# Side-chain chemistry at a minibinder interface with an ATP-cone protein

A binder that settles on a helical surface has to cover its nonpolar side chains without stranding nearby charges away from water. The ATP-cone domain-containing protein from the Microgenomates group posed this problem at a site where leucines, valines and aromatic rings lay among lysines, arginines and a glutamate. The structures and outcomes described here were all computer predictions, not measurements.

Target sequence: MVKDPPSRKATEGKEGGEKMADLQVQKKDGRLEAFDRSKILNGLIKSGASATEAESVTSQVENWASTAAVNNVIKTADIRTKVLELLRSVNPTVTASFEAYRKPV

Starting minibinder, 89 residues: SPFGFLIRLFKKFEKIIIKAYKNKNKSAKTLKKEVVKDLRKVLPGFSDEVLEKMADKEVELIKKGPLTEEIILRIIGAKLEILFEAILN

The two are predicted to dock like this:
Amino acid sequence: MVKDPPSRKATEGKEGGEKMADLQVQKKDGRLEAFDRSKILNGLIKSGASATEAESVTSQVENWASTAAVNNVIKTADIRTKVLELLRSVNPTVTASFEAYRKPV
Amino acid sequence: SPFGFLIRLFKKFEKIIIKAYKNKNKSAKTLKKEVVKDLRKVLPGFSDEVLEKMADKEVELIKKGPLTEEIILRIIGAKLEILFEAILN
């Protein structure tokens, strides 16, 4: 006789409910695709990034997208905007140029 | 720094912009072809469609008036936006 084990207390395994593998990206036409970090990683390498550079940017985008998503959905346009912000914020030469340019006001 | 490649890209894009500006008297069609040729050397792994979008934006802005630092930064920003759109799609 198969008993329902009352020791289903293993349900405390809810600690593992933080996986973000289900993150979805909404494309411009409304279509949803799974978030694919390898697209970002490979595209950065194709742009001239080293493997270390590409991994660092990809990881930062992943971490941000996990917290910015609404119901596990993030828009492609918002990812692009965030990546451009990250790139701008860590380039002191570009930042200094923008600040100097705005000074005449 | 993980963003050293961005600095390398900025320098290469800036050289292409200055070169195109020196030739701004050429037709937009001819200038676009020259800009695409130069962009292909910098971004050989990207499609001609992507490079042509970048070149279209560069030629448009170069022909509007004097090349200022603001215009250079707007062109580079547009190229980066096109680049990351291509990467994400």
């Amino acid at each position: 006789m198969v008993k329902d084990p009352p020791s289903r207390k293993a349900t405390e395994g809810k600690e593992g409910g933080e996986k973000m593998a289900d993150l979805q990206v909404q494309k411009k036409d409304g279509r949803l695709e799974a978030f694919d970090r390898s697209k970002i990683l490979n595209g950065l390498i194709k742009s001239g990034a080293s493997a270390t550079e590409a991994e660092s940017v990809t990881s930062q985008v992943e971490n941000w997208a996990s917290t910015a998503a609404v119901n596990n959905v993030i828009k492609t346009a918002d990812i692009r905007t965030k990546v451009l912000e990250l790139l701008r914020s860590v380039n002191p030469t570009v930042t200094a140029s923008f600040e100097a340019y705005r000074k005449p006001v | 720094s993980p963003f050293g490649f961005l600095i390398r890209l900025f320098k290469k894009f800036e050289k292409i912009i200055i070169k195109a500006y020196k030739n701004k008297n050429k037709s937009a069609k001819t200038l676009k072809k020259e800009v695409v040729k130069d962009l292909r050397k910098v971004l050989p792994g990207f499609s001609d469609e992507v490079l042509e979008k970048m070149a279209d934006k560069e030629v448009e802005l170069i022909k509007k008036g004097p090349l200022t630092e603001e215009i250079i930064l707007r062109i580079i920003g547009a190229k980066l936006e096109i680049l990351f759109e291509a990467i994400l799609n």

In the starting model, the binder's Phe3, Phe5 and Leu6, in and just before helix 1, rested on a target surface that included Leu44, Val57 and Leu87, while its Arg8 paired with target Glu53. A binder loop met target Lys46, and helix 4 ran from target Ser97 to Ile40. Each candidate was made from the current lead, the best design so far, and compared with it.

## Helix 4 and the chain termini

The first candidate, G45K/L88F, scored about level with the starting design, which remained the lead. Binder Phe88 kept the leucine's contacts with target Ile40, Ile79 and Arg80 and added Val83, but lost a backbone hydrogen bond to Lys27. Binder Lys45 lay against target Lys46 without the glycine's hydrogen bond. Added packing may have offset the lost polar contacts.

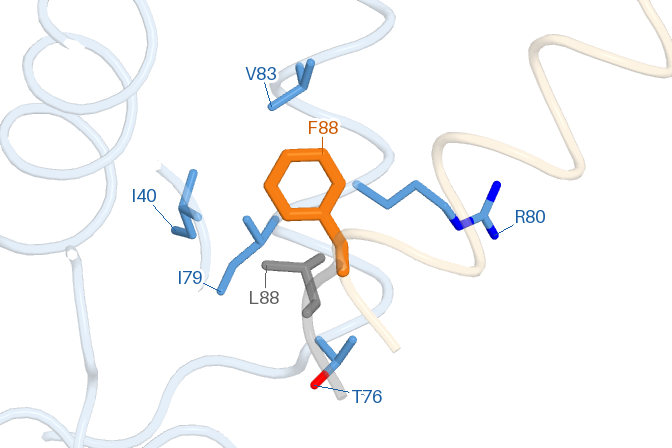
L88F beside target Ile40, Ile79, Arg80 and Val83, with the old side chain gray, the new one orange and target residues blue. Only one of the repeated predictions is pictured each time, with dashes for its possible hydrogen bonds; the discussion ignores those that don't recur across predictions.

L80F/N89D scored above the starting design and became the current lead. Binder Leu80 had only grazed target Leu84, whereas the phenylalanine met the ring of target Phe98. At the binder's C terminus, Asp89 turned loose contacts with target Lys27 and Lys39 into backbone hydrogen bonds. Either aromatic packing or an acidic residue among lysines could have supplied the gain.

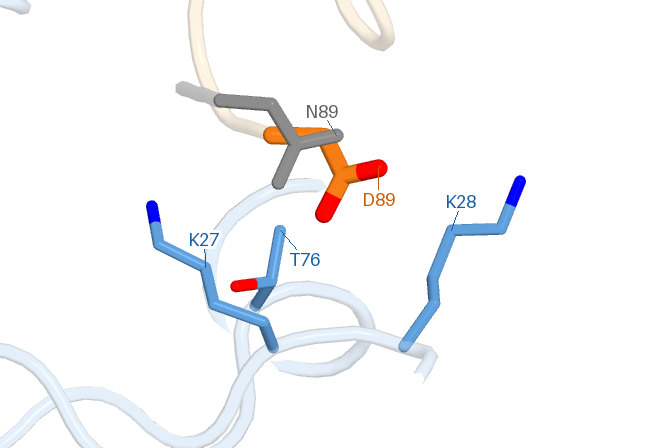
N89D with target Lys27, Lys28 and Thr76.

I76R/G77W left the score essentially unchanged and was not kept. Binder Trp77 reached target Leu84, Phe98 and Tyr101, where glycine had merely brushed Ser97, and position 76 stayed marginal. Other contacts were reshuffled, with binder Phe84 exchanging target Leu87 for Leu44, so covering more surface brought no evident net benefit.

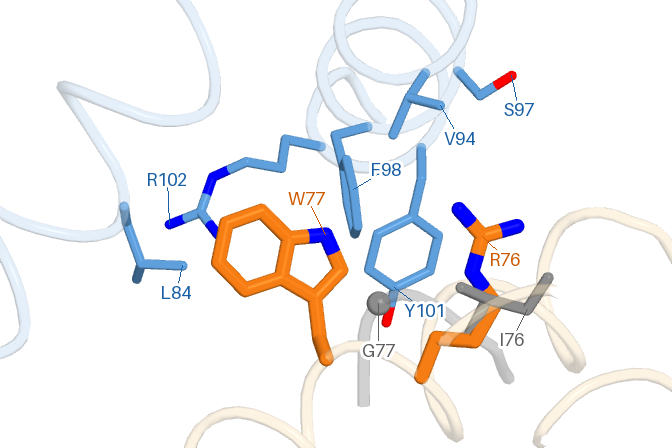
G77W and I76R near target Leu84, Val94, Phe98 and Tyr101.

With F46V/L88H, the design scored far below the current lead. The binder shifted, and its His88 left target Ile79 and Arg80 for Val25, Phe35 and Asp36, while its Val46 scarcely reached target Lys46, on which the phenylalanine had rested. A polar imidazole probably suited the leucine's hydrophobic niche poorly, although the loop mutation may have contributed.

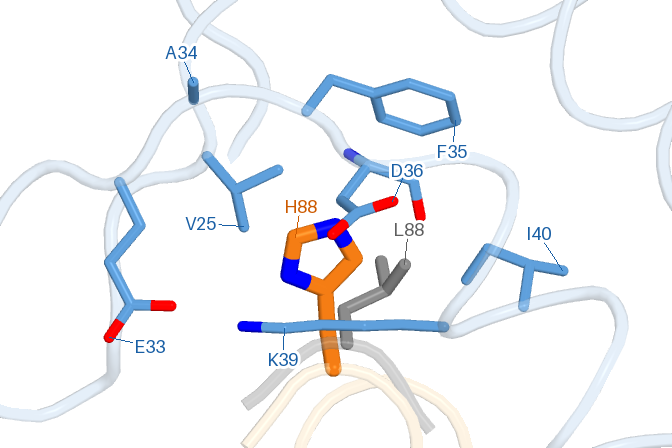
L88H among target Val25, Phe35, Asp36 and Ile40, with the old binder laid onto the new pose.

S1N/L88F scored above the current lead, and both mutations were carried forward. Binder Asn1 lay against target Val90 and hydrogen-bonded to its backbone, where serine had made little contact, and nearby binder Phe3 gained a backbone hydrogen bond to target Asn91. Binder Phe88 again reached target Val83. Because L88F had brought no gain alongside G45K, a better anchored N terminus was a plausible explanation, though neither mutation was tested alone.

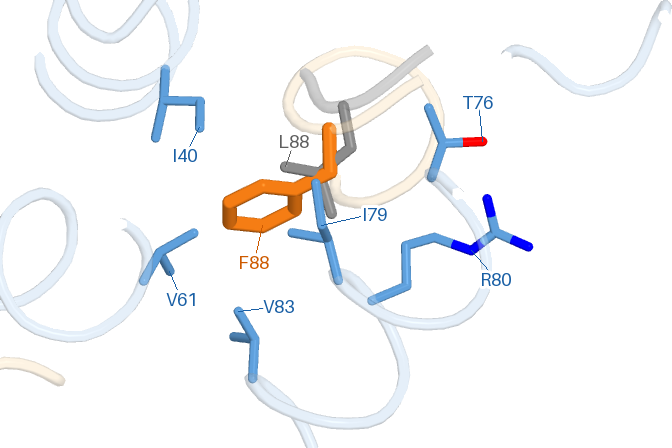
L88F with target Ile40, Ile79, Arg80 and Val83.

## Helix 4 and the target's C-terminal helix

F46Q/F80N scored about the same as the current lead, which was retained. Binder Asn80 still touched target Phe98 but lost the phenylalanine's contact with Val94, and binder Gln46 only skimmed target Lys46. Neither aromatic ring appeared essential, although a new salt bridge from binder Glu81 to target Arg80 may have compensated.

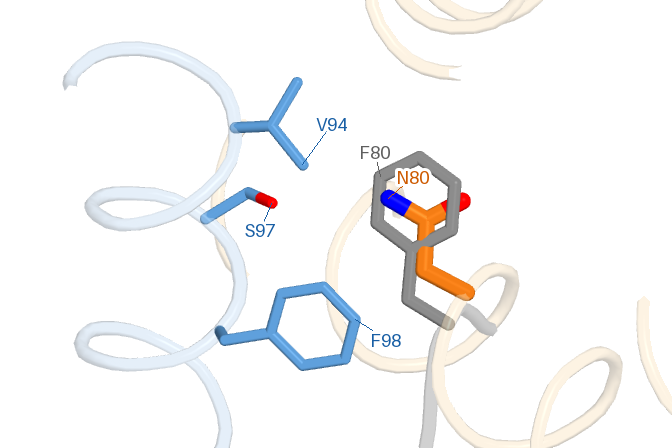
F80N facing target Val94, Ser97 and Phe98.

The next candidate, L61Y/I71E, scored above the current lead and replaced it. Neither original residue had made steady contact with the target. Afterwards, binder Tyr61 in helix 3 just reached target Tyr101, and binder Glu71 remained out of contact. Elsewhere, binder Arg74 gained a hydrogen bond to the backbone of target Ala100, and binder Ile7 met target Val94. The effect may have been indirect, since the mutated residues' own contacts did not explain it.

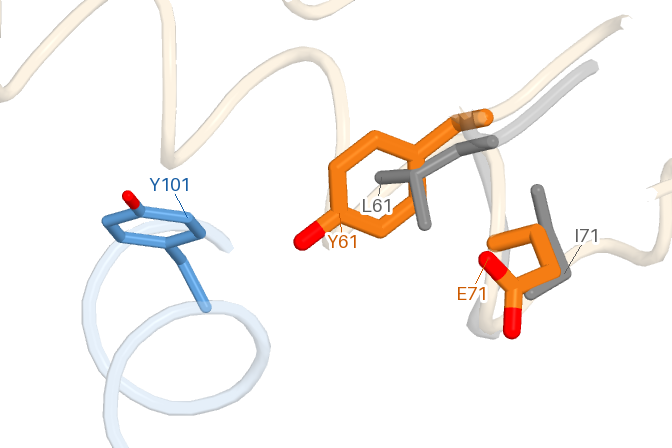
L61Y and I71E shown with target Tyr101.

E70L/A78R scored far below this new lead. Binder Arg78 added a hydrogen bond to target Tyr101, against which alanine had packed, while position 70 stayed peripheral. At the binder's N terminus, however, Pro2 lost target Val57, and Phe3 lost target Val83 and Asn91. A long side chain in a close-fitting position may have unseated distant contacts.

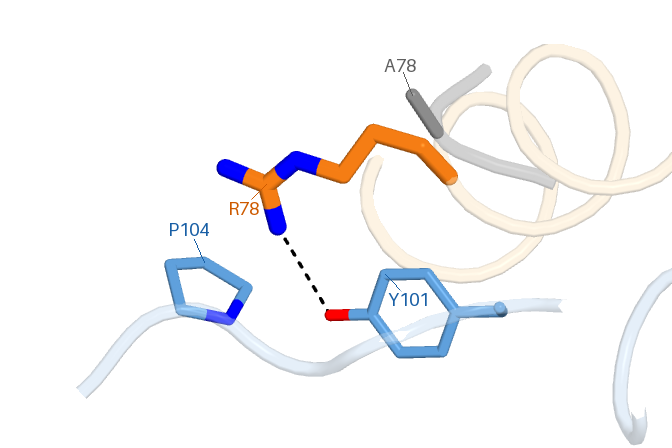
A78R beside target Tyr101 and Pro104.

For G4Y/R74E, the score fell far below that of the current lead. Reversing the charge at binder position 74 replaced contacts with target Ala100 and Tyr101 by a salt bridge to target Arg80, in a shifted pose. Binder Tyr4 found no steady partner where glycine had lain near target Glu53, and binder Pro2 and Phe3 left target Val57. Either mutation could have driven the movement.

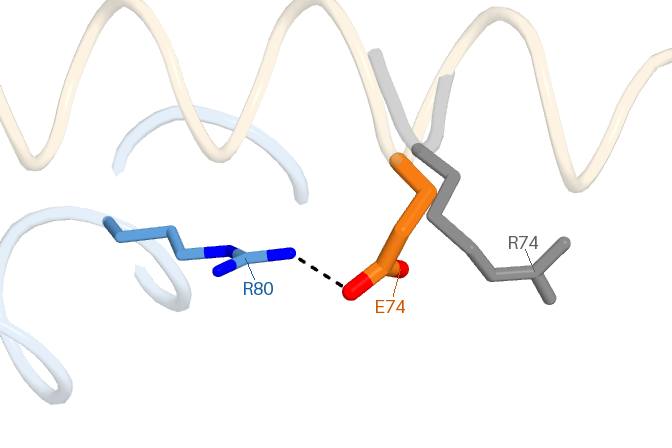
R74E and target Arg80, with the old binder superimposed on the new pose.

L9Y/A78Y also scored far below the current lead. Binder Leu9 had lightly touched target Ser47, and binder Ala78 had sat against target Tyr101. Crowding by the larger rings was conceivable, but the binder could not be placed reliably, leaving no new contacts to interpret.

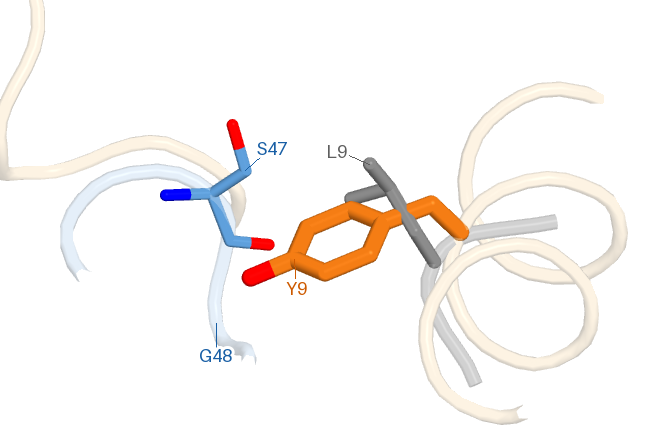
L9Y shown with target Ser47 and Gly48.

F80L/A86E scored on a par with the current lead and was not adopted. Restoring leucine at binder position 80 preserved contact with target Phe98 but not Val94, and binder Glu86 came just within reach of target Lys39. This tolerance hinted that the earlier gain from L80F/N89D owed more to the aspartate.

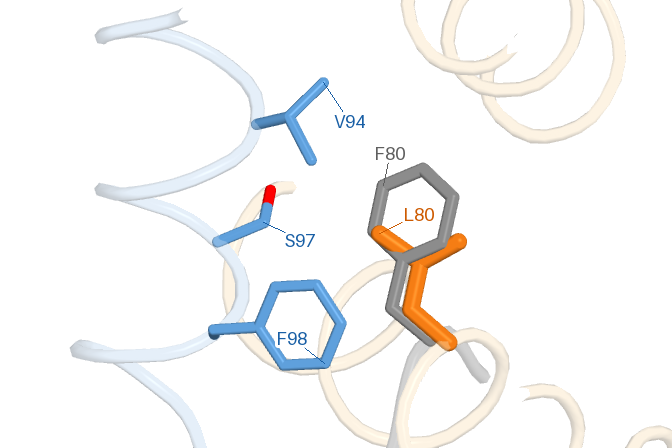
F80L opposite target Val94, Ser97 and Phe98.

L73A/A78T scored far below the current lead. Both binder positions kept their target partners, Ser97 and Tyr101 respectively, yet binder Pro2 and Phe3 lost the same contacts as with E70L/A78R. Every replacement of binder Ala78 had now accompanied a large drop, suggesting that even a β-branched threonine fitted poorly there, although each had come with a second mutation.

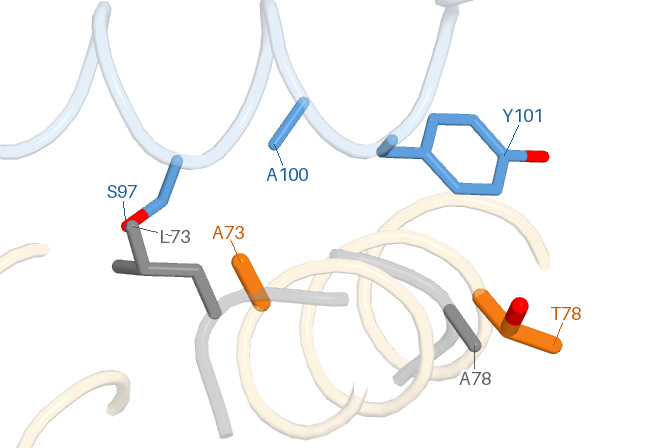
L73A and A78T with target Ser97, Ala100 and Tyr101.

## Helix 1 and the polar rim

R8N/G45E roughly matched the score of the current lead without displacing it. Binder Arg8 had formed a salt bridge with target Glu53 and a hydrogen bond to the backbone of Gly48, and asparagine made neither. Binder Glu45 lay against target Lys46 in place of the glycine's hydrogen bond, while binder Gly4 gained a backbone bond to target Glu53. The arginine seemed dispensable here, perhaps because ion pairs at an interface's edge compete with water.

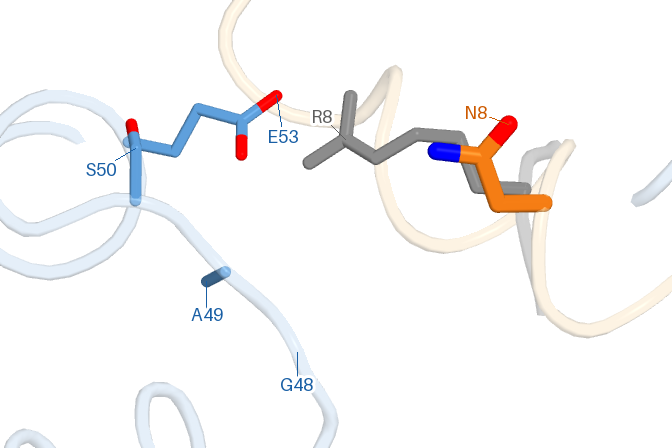
R8N near target Gly48, Ala49, Ser50 and Glu53.

R8K/L83K scored far below the current lead. Binder Lys8 lost the arginine's contacts, while binder Lys83 added a hydrogen bond to target Ser47, which leucine had simply rested on. The binder's Phe3 and Leu6 also lost contacts. Since removing the arginine had just been tolerated, the likelier cause was a charge at position 83, where leucine may have supported hydrophobic packing.

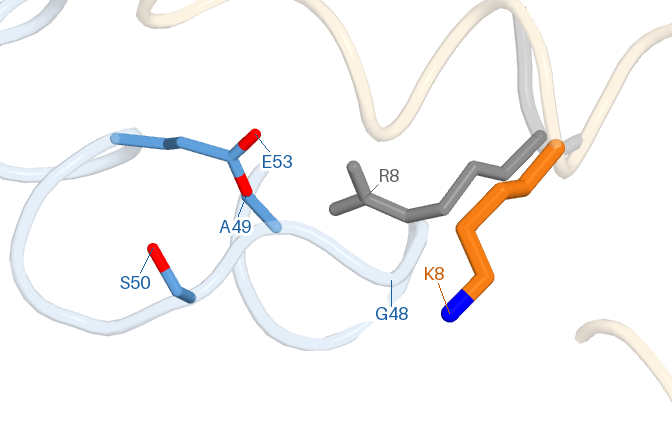
R8K with target Gly48 and Glu53.

The pair L6K/G45A put the score far below that of the current lead. Binder Lys6 still lay on target Leu87 but lost Val94, the pose moved, and binder Phe3 came away from target Val57 and Val83. Binder Ala45 lost the hydrogen bond to target Lys46, as the tolerated lysine and glutamate had. The cost of burying an amine among aliphatic side chains was therefore the more plausible explanation.

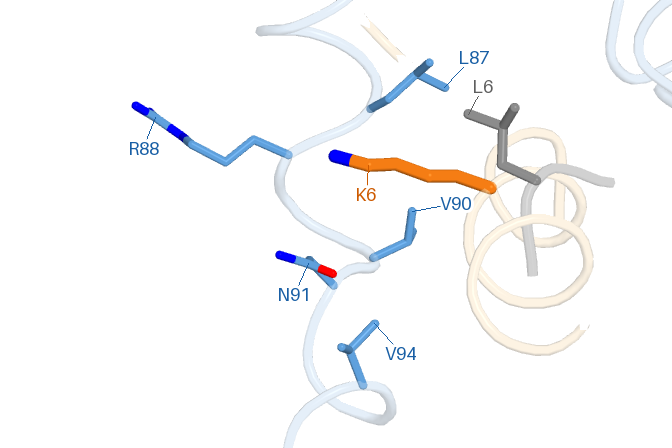
L6K beside target Leu87, Asn91 and Val94.

G4K/L43N likewise scored far below the current lead. Binder Lys4 formed no salt bridge with target Glu53, touching it as faintly as glycine had. Binder Asn43 gave up the leucine's packing against target Ser47, and neighbouring Gly45 lost its bond to target Lys46. The loop may have needed its leucine, or the start of helix 1 its glycine.

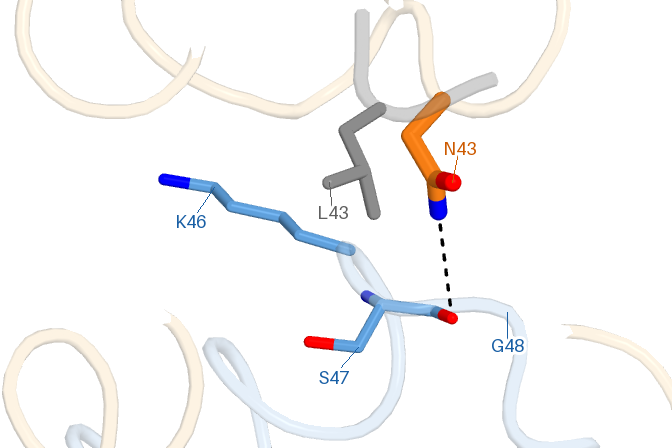
L43N next to target Lys46, Ser47 and Gly48.

With R8E/F80N, the candidate scored far below the current lead. Binder Glu8 lost the arginine's contacts, while binder Asn80 stayed on target Phe98 and hydrogen-bonded to Ser97. F80N had been tolerated earlier, as had a neutral residue at position 8, so repulsion between the new carboxylate and target Glu53 was a reasonable inference.

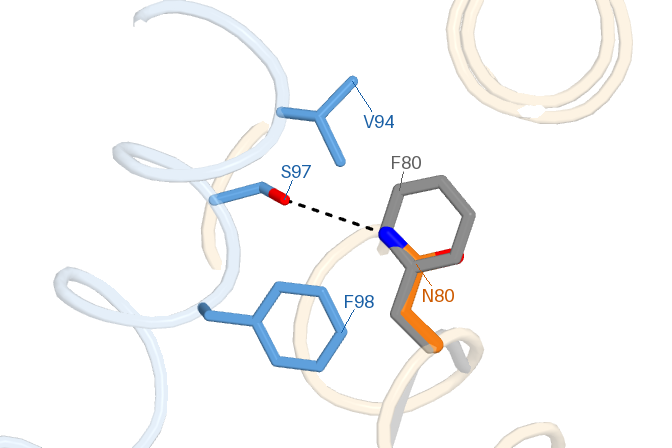
F80N alongside target Val94, Ser97 and Phe98.

## The hydrophobic centre

L6F/I76Q scored below the current lead. Binder Phe6 retained target Leu87 but lost Val94, and binder Phe3 no longer reached target Val83 or Leu87. Binder Gln76 made weaker contact with target Ser97 than isoleucine had. The ring at position 6 may have crowded its neighbour, which would mean that shape mattered there as well as hydrophobicity.

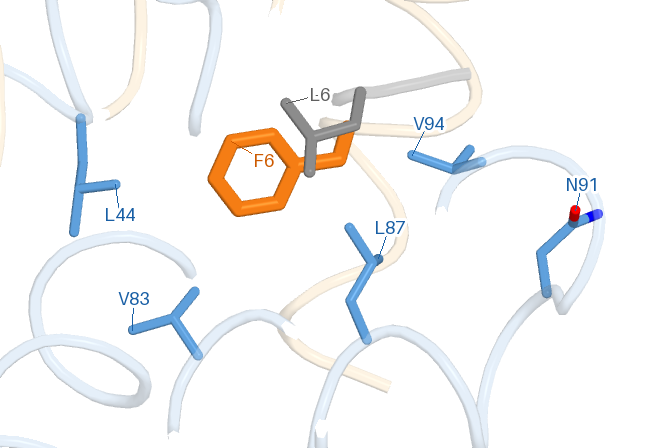
L6F among target Leu44, Val83, Leu87 and Val94.

G77Y/F84W scored far below the current lead. In a shifted pose, binder Trp84 left target Phe98 and met Leu44, Arg80 and Leu84, while binder Tyr77 lay on target Leu87 and Arg88, away from the glycine's neighbours. The binder's Asn1, Pro2 and Phe3 all lost contacts. An earlier lead had accepted tryptophan at position 77, so excess bulk at position 84 was the stronger suspect.

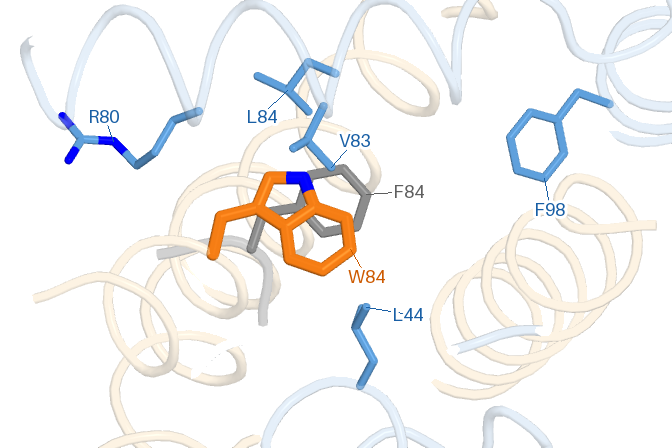
F84W with target Leu44, Arg80, Val83, Leu84 and Phe98.

## The interface as a whole

The best design was the lead established by L61Y/I71E, which carried S1N/L61Y/I71E/L80F/L88F/N89D. It scored far above the starting design, and its interface was predicted with confidence.

Final sequence: NPFGFLIRLFKKFEKIIIKAYKNKNKSAKTLKKEVVKDLRKVLPGFSDEVLEKMADKEVEYIKKGPLTEEEILRIIGAKFEILFEAIFD

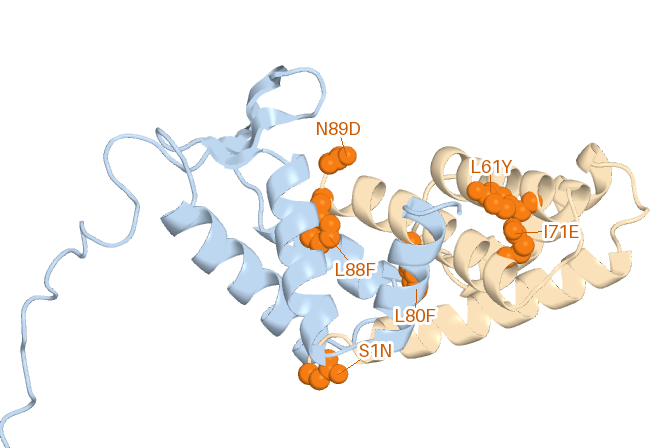
The final complex, with the target pale blue, the binder pale orange and side chains that differ from the start as orange spheres.

The predictions favored a binder held by hydrophobic side chains near both ends of its chain. Its Phe3, Phe5, Leu6 and Ile7 covered the target surface around Leu44, Val57, Leu87 and Val94, while its Phe84, Ile87 and Phe88 covered that around Ile40, Ile79 and Val83. Polar termini completed the arrangement, with binder Asn1 bonded to the backbone of target Val90 and binder Asp89 among target Lys27, Lys39 and Arg80. Against target Tyr101, the preferred binder residues were a small alanine at position 78 and an arginine at 74.

Because mutations came in pairs, preferences at single positions remained inferences. Binder positions 45 and 80 accepted varied side chains, whereas the predictions favored keeping glycine at 4, leucine at 6 and 43, and phenylalanine at 84. They disfavored lysine at 6 or 83, histidine at 88, an acid at 8 and added bulk at 78. Above all, they favored keeping the binder's N-terminal segment seated, since new hydrogen bonds or salt bridges elsewhere repeatedly failed to make up for its lost packing.